# Reading the interface of a minibinder against a NUDIX hydrolase

The target is a NUDIX hydrolase from Rhodobacterales, possibly one domain of the full protein: MIQLPLRISKRHQRLARTQFAALPWRMAGDGLEICLVTSRGRGRWILPKGWPMDGVTPAQAATIEAREEAGLLGQPEDRCLGLWSYVKSGAPHVAMVFPLRVDRVLDDWPERGQRRRKWFSPARAAAKLDAPDLHRMLLGFEPMPQMPEPAAHPAAS

The starting binder is a 75-residue minibinder: MSEEEKKAQIAALQALIEQLKNPEADTSHVEAPEAYKEYYDDLIFFAGYITNDPEKQKQIVISNLESALELVKKA

The predicted pose of the binder on its target:
Amino acid sequence: MIQLPLRISKRHQRLARTQFAALPWRMAGDGLEICLVTSRGRGRWILPKGWPMDGVTPAQAATIEAREEAGLLGQPEDRCLGLWSYVKSGAPHVAMVFPLRVDRVLDDWPERGQRRRKWFSPARAAAKLDAPDLHRMLLGFEPMPQMPEPAAHPAAS
Amino acid sequence: MSEEEKKAQIAALQALIEQLKNPEADTSHVEAPEAYKEYYDDLIFFAGYITNDPEKQKQIVISNLESALELVKKA
């Protein structure tokens, strides 16, 4: 699905209360890996996430936060994996989760000194996250089909 | 939160979930309790970013309400 850039104004308070999260993934020697970061306060493992940005799609906003918080660069997808429900100040809130295929991992990034970053198998990532929604998303996660060879796609019928 | 508040929140979420599980219910005709109104509205709005199928949207909303119920029970 193609996302449209968000229009953020005082009249769209709902969007200002919602965050956008990236599920950063890569294929490594041991298979699929998921990157998590620690929260700045209590140091809990979480997905990179942040607030809506005017003129930016939700998936693009999540991708920007992955760079800022985790030093990850990659290809965003408009496909939403689901909604992550969490509690803040005694009330439930929601974040949208988008996959991010990571192409490059930076050694120096804006929040390096404030957050730890680590790669996990999907099962270990799910165990680190205290979130039923994220658990389901991780265990059911199918990354975009890898295109091992272009020759598998004939140029014509 | 107090045990009384916790029980009230659990009951409110359970009632909302049960209303939505009615095959004839849709999300526009079910009111959430005040404490969950913004969250419920957000679920409905963002389920539309995932799918344009109203039945799948309703199932996403139910699933997230069940997750919220789990979180409240653990609180």

The site centres on target strands carrying Thr18, Leu83, Ser85, Val94 and Met96. Around them lie a loop with Arg14, Leu15 and Arg17, and a helix with Pro132, Asp133 and Arg136. The binder covers this surface mainly with its second and third helices. Every structure and outcome here is a computational prediction, and none comes from an assay. Each variant is made from the best design so far and compared with it, and its mutations carry forward only if it ranks higher.

## Helix 2 against the target strands

The predicted effect of D41P+F46H is much weaker binding. Binder Asp41 gives up its salt bridge with target Arg14, and proline, which lacks a backbone NH, may also disturb the helix. His46 gains a hydrogen bond to target Thr18 but loses the phenylalanine's contacts with target Leu15 and Phe20, placing a polar ring on a largely nonpolar patch. Either mutation could be responsible.

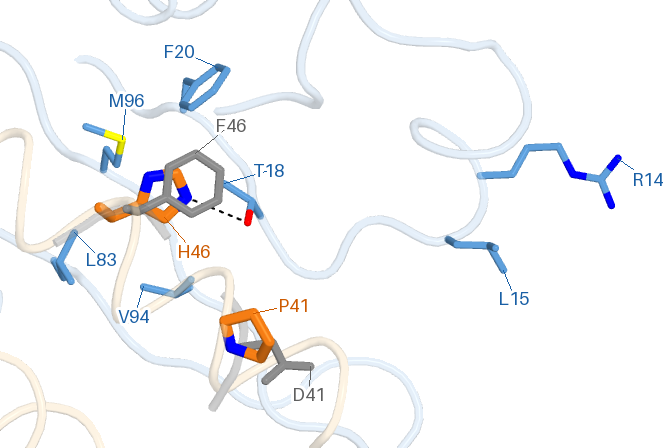
D41P+F46H, with old side chains in gray, new ones in orange, and target residues, including Arg14, Thr18 and Leu83, in blue. These views use one predicted model apiece and draw its polar contacts as dashes; the discussion ignores those that don't recur across predictions.

The L43M variant is predicted to engage the target less strongly than the starting design. Both side chains rest against target Val94, but neighbouring contacts shift, and binder Glu38 loses its salt bridge with target Arg17. Branched leucine may seat the helix more firmly than flexible methionine.

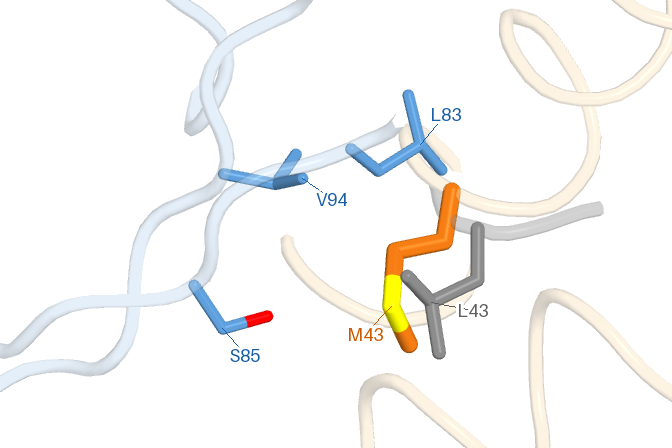
L43M beside target Leu83, Ser85 and Val94.

With L43F+F45Y, modelled binding drops sharply. Phe43 reaches target Leu83 as well as Val94, while Tyr45 leaves target Arg14 and Leu15 and only grazes Leu6. Binder Tyr39 also loses its hydrogen bond to target Ser85. The added bulk may displace helix 2, though the two mutations cannot be judged separately.

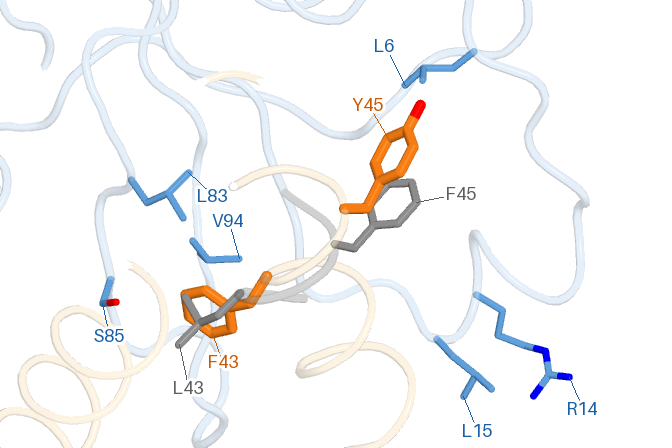
L43F+F45Y with target Leu6, Arg14, Leu15, Leu83 and Val94.

Introduced into this binder, I50R is a large setback for predicted binding. Ile50 lies against target Cys80 and Leu83, whereas the arginine variant cannot be placed reliably on the target. A long, charged side chain is probably a poor match for that nonpolar spot.

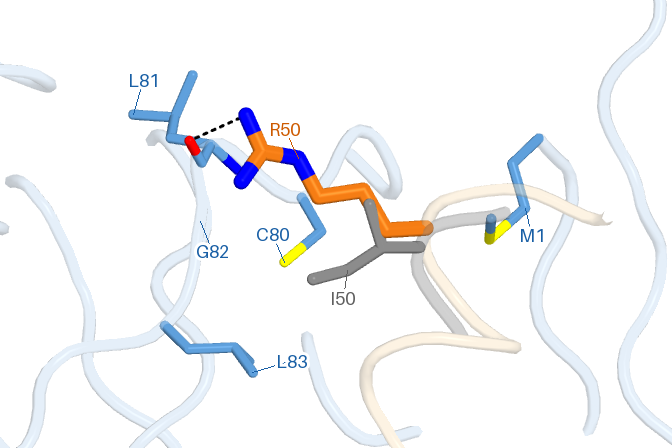
I50R near target Cys80, Gly82 and Leu83.

The computed verdict on I50M is essentially no change. Methionine keeps the contacts with target Cys80 and Leu83 and adds Gly82. The position seems to accept another hydrophobic shape without benefiting from the extra reach, so Ile50 stays.

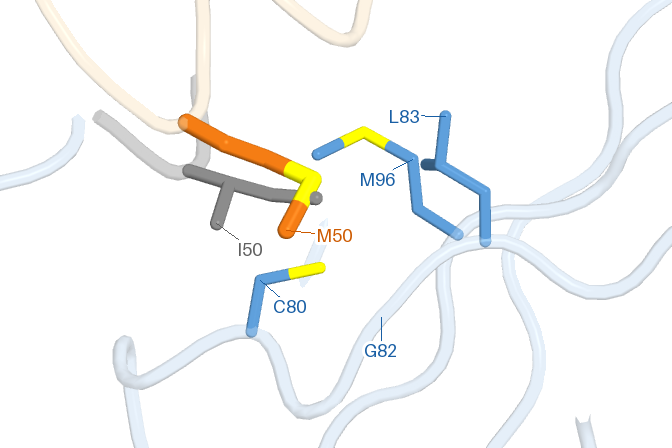
I50M with target Cys80, Gly82, Leu83 and Met96.

The expected effect of F45V+F46L is stronger binding. Val45 still touches target Arg14 but lets go of Leu15. Leu46 keeps target Thr18, Leu83 and Met96, trading Leu15 and Phe20 for Val94, and binder Asp42 gains a salt bridge with target Arg17. Smaller side chains may let the helix settle better onto the strands. This variant alone cannot divide the credit, and both mutations carry forward.

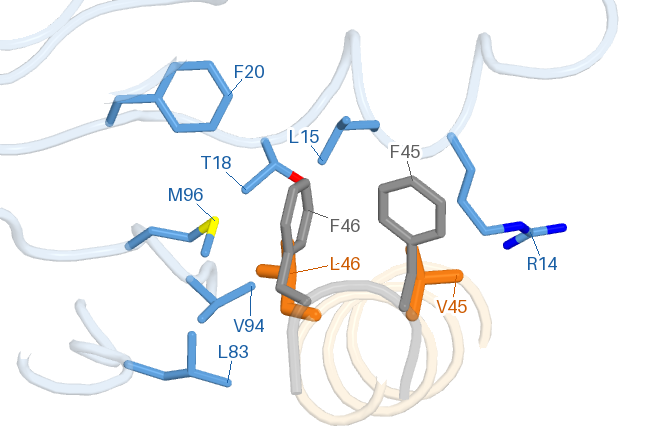
F45V+F46L among target Arg14, Leu15, Thr18, Leu83, Val94 and Met96.

## Along helix 2, from Tyr39 to Tyr49

The Y39F+A75M variant is predicted to engage the target about as strongly as the best design so far. Removing the hydroxyl from binder Tyr39 costs its hydrogen bond to target Ser85. The ring stays against target Ser85, Pro92 and His93, though no longer Val94. Met75 adds a contact with target Val87. Either both changes matter little or they cancel out, and neither is kept.

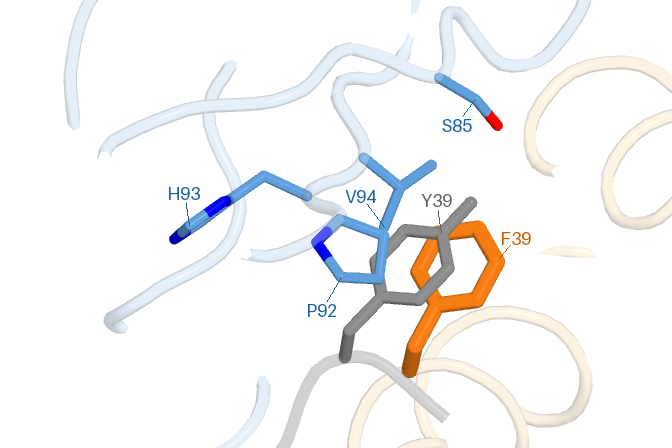
Y39F beside target Ser85, Pro92, His93 and Val94.

With L43D, modelled binding falls steeply. Leu43 normally covers target Val94, and with aspartate there the binder has no dependable bound arrangement. The likely reason is the cost of stripping water from a carboxylate to press it against a hydrophobic side chain.

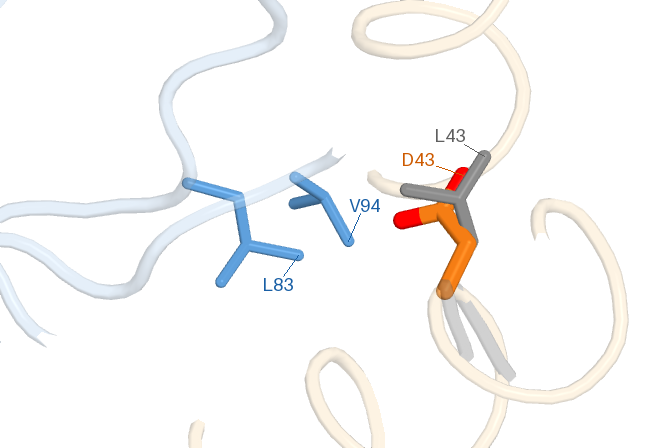
L43D, overlaid on the earlier design's pose, near target Leu83 and Val94.

Introduced into the best design so far, Y49Q is a predicted improvement and is kept. Tyr49 lies against target Pro58 and Met96, while glutamine only brushes target Met1 and Met96. The contacts do not explain the gain, which is a useful reminder that more contact need not mean a better design.

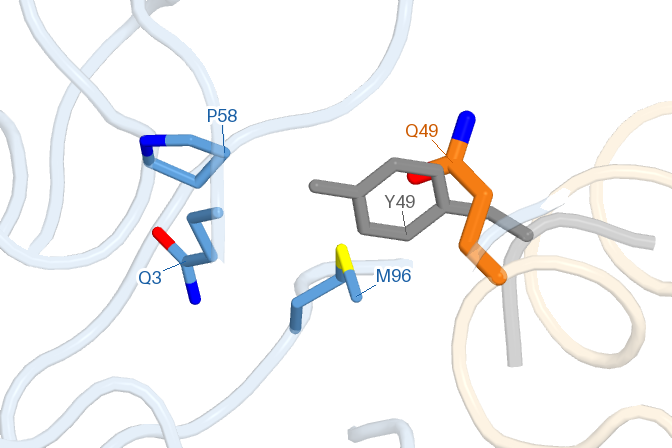
Y49Q with target Gln3, Pro58 and Met96.

## Binder positions 46 and 47 over the hydrophobic patch

The computed verdict on L46F is a large loss. Restoring phenylalanine leaves the partners unchanged: target Thr18, Leu83, Val94 and Met96. The difference presumably lies in shape, with the broad, rigid ring fitting less well than leucine. Because only position 46 changes, this suggests that F46L contributed to the earlier gain from F45V+F46L.

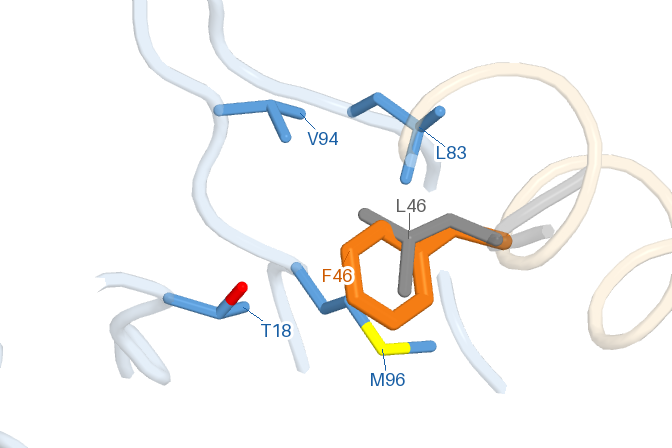
L46F against target Thr18, Leu83, Val94 and Met96.

The predicted effect of L46M is weaker binding, though the penalty is smaller than for phenylalanine. Methionine holds on to target Thr18, Leu83 and Met96 but loses Val94. Being hydrophobic is apparently not enough here, and leucine's compact branch seems to fill the space better.

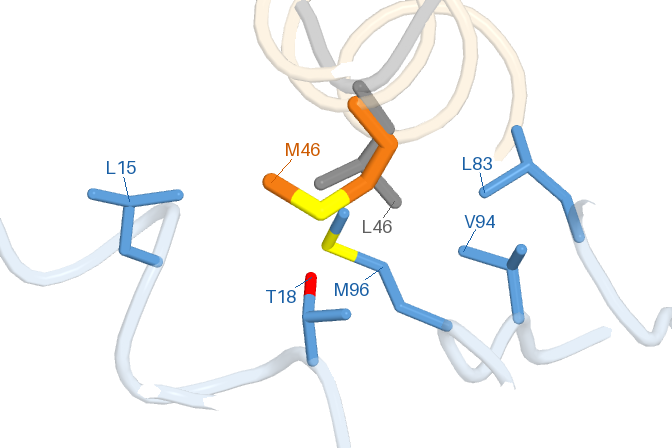
L46M with target Leu15, Thr18, Leu83, Val94 and Met96.

The L46K+L71K variant is predicted to engage the target far less strongly than the best design so far. It puts a charge at two hydrophobic contacts, binder Leu46 on the central patch and binder Leu71 on target Tyr86 and Val87. No trustworthy complex emerges. Burying Lys46 is a plausible cause, but Lys71 may share the blame.

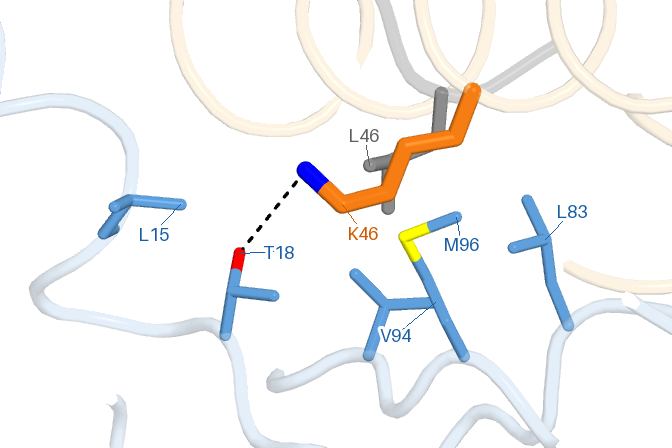
L46K near target Thr18, Leu83, Val94 and Met96.

With A47L, modelled binding drops a long way. Binder Ala47 makes only glancing contact with target Leu83, and the leucine variant has no clear docking position. There may simply be no room for a larger side chain, either at the interface or between the binder's own helices.

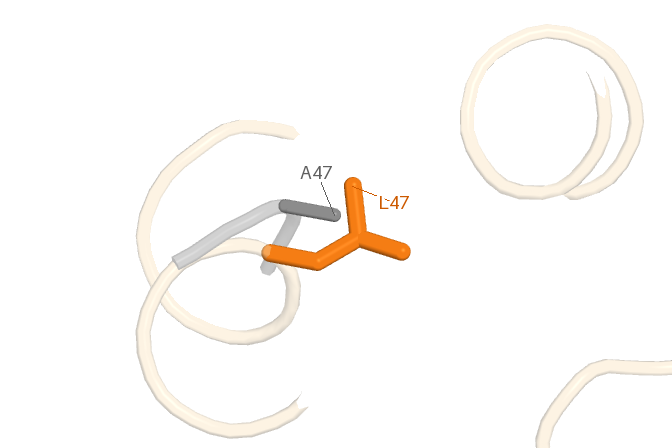
A47L, overlaid on the earlier design's pose, with no target residue close enough to draw.

Introduced together, L46Q+N64R are a major setback for predicted binding. Glutamine brings a polar amide to the hydrophobic patch, while arginine replaces binder Asn64, which touches target Leu83 and hydrogen bonds to Ser85. The resulting placement is too uncertain to read contacts from, and either mutation could account for the loss.

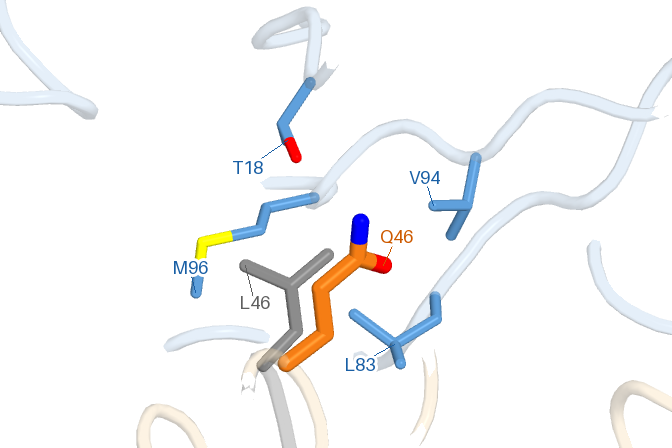
L46Q, overlaid on the earlier design's pose, with target Thr18, Leu83, Val94 and Met96.

## The rim of the site and helix 3

The computed verdict on Q14E+Y36V is a gain, and both mutations carry forward. Binder position 14 has no persistent target contact before or after, and Val36 only skims target Pro92, where tyrosine rested. Elsewhere, binder Met1 now touches target Gly90 and binder Gln9 hydrogen bonds to that glycine's backbone, while binder Leu71 loses target Val87. Removing the ring may let helix 1 approach the target, but an effect of the new charge cannot be excluded.

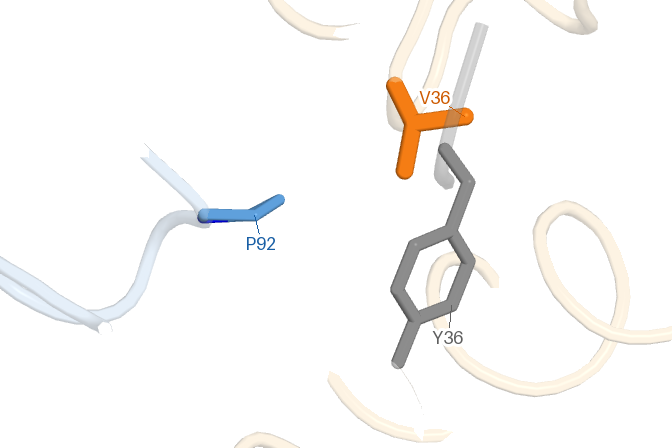
Y36V beside target Pro92.

The predicted effect of S67V+L71G is weaker binding. Val67 touches target Ser85, Pro132 and Asp133 but cannot make serine's hydrogen bond to Asp133. Gly71 gives up leucine's contact with target Tyr86, and glycine also tends to destabilize helices. Binder Asp42 loses its hold on target Leu15 and Ala16 as well, so the pair may shift the whole binder.

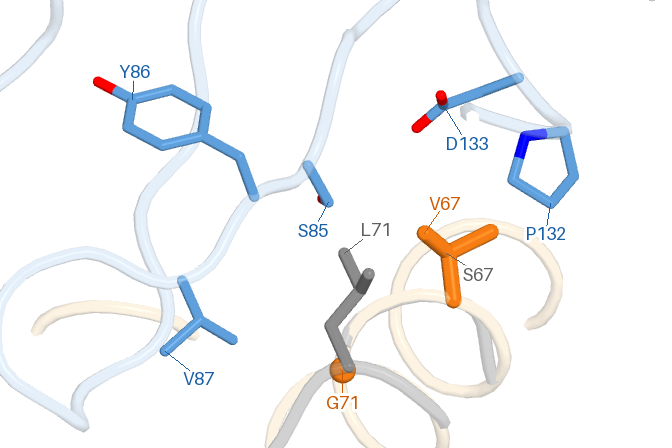
S67V+L71G with target Ser85, Tyr86, Val87, Pro132 and Asp133.

## Contacts around target Leu83 and Ser85

The Y39G+I50L variant is predicted to engage the target much less strongly than the best design so far, and its bound position is unresolved. Glycine removes a side chain that touches target Arg17, Pro92, His93 and Val94 and hydrogen bonds to Ser85. Leu50 changes the branching at the contact with target Cys80, Gly82 and Leu83. Since methionine is tolerated at 50, the missing ring is the likelier cause, though it is not tested alone.

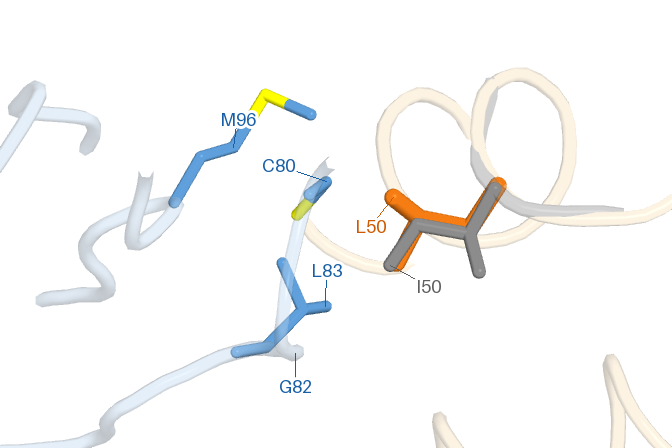
I50L, overlaid on the earlier design's pose, near target Cys80, Gly82 and Leu83.

With Q49Y+N64Q, modelled binding holds about steady, so neither mutation is kept. Where Gln49 only grazes target Met96, Tyr49 lies against target Gln3, Pro58 and Met96 and hydrogen bonds to the Leu4 backbone. Gln64 keeps the hydrogen bond to target Ser85 and adds bonds to the backbone of Leu83 and Ser85. However, binder Ser63 loses its hydrogen bond to target Arg136, and binder Lys74 its salt bridge with target Asp130. Given the earlier advantage of Gln49, Gln64 may be offsetting a cost of tyrosine, but the background has also changed.

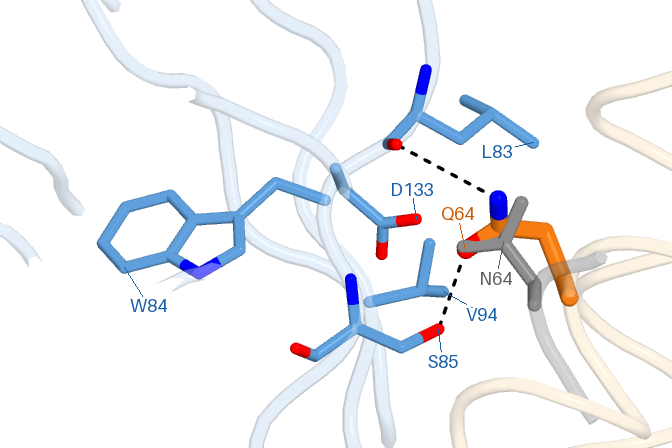
N64Q with target Leu83, Trp84, Ser85, Val94 and Asp133.

## The interface as a whole

The best design overall carries Q14E+Y36V+F45V+F46L+Y49Q. It ranks far above the start in predicted binding, and its interface is modelled with confidence: MSEEEKKAQIAALEALIEQLKNPEADTSHVEAPEAVKEYYDDLIVLAGQITNDPEKQKQIVISNLESALELVKKA

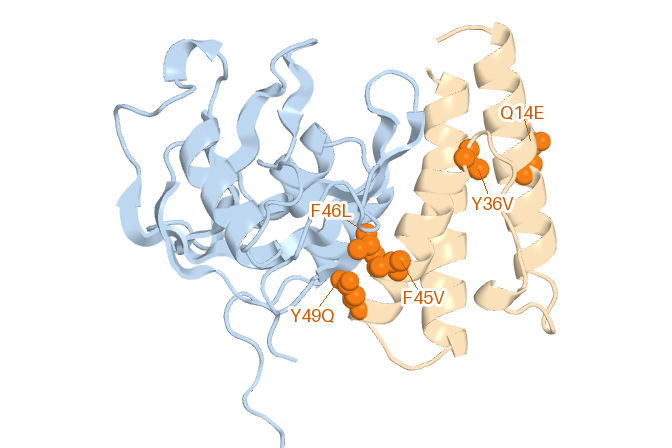
The final complex, with the target in pale blue, the binder in pale orange, and side chains that differ from the start as orange spheres.

The predictions favor a binder that covers the target's strands with medium-sized aliphatic side chains. The clearest preference is for leucine at binder position 46, over target Thr18, Leu83, Val94 and Met96. Leucine is also preferred at 43, isoleucine or methionine serves at 50, and alanine does far better than leucine at 47. An aromatic ring at 39 appears useful, while its hydroxyl may be dispensable.

Around that core, the favored design keeps polar links from binder Glu38 to target Arg17, binder Asp42 to target residues 16 to 18, and binder Asn64 to target Ser85. Binder Ser63, Ser67 and Lys74 meet target Arg136, Asp133 and Asp130, respectively, and binder Leu71 rests on target Tyr86. None of these positions is tested alone. At binder positions 36, 45 and 49, the best design has smaller residues in place of aromatics, although only Y49Q is isolated.

The predictions argue against charge on the hydrophobic patch and extra bulk at binder positions 46 and 47. Judging from paired mutations only, they also disfavor polar residues at 46 and new prolines or glycines in the contacting helices.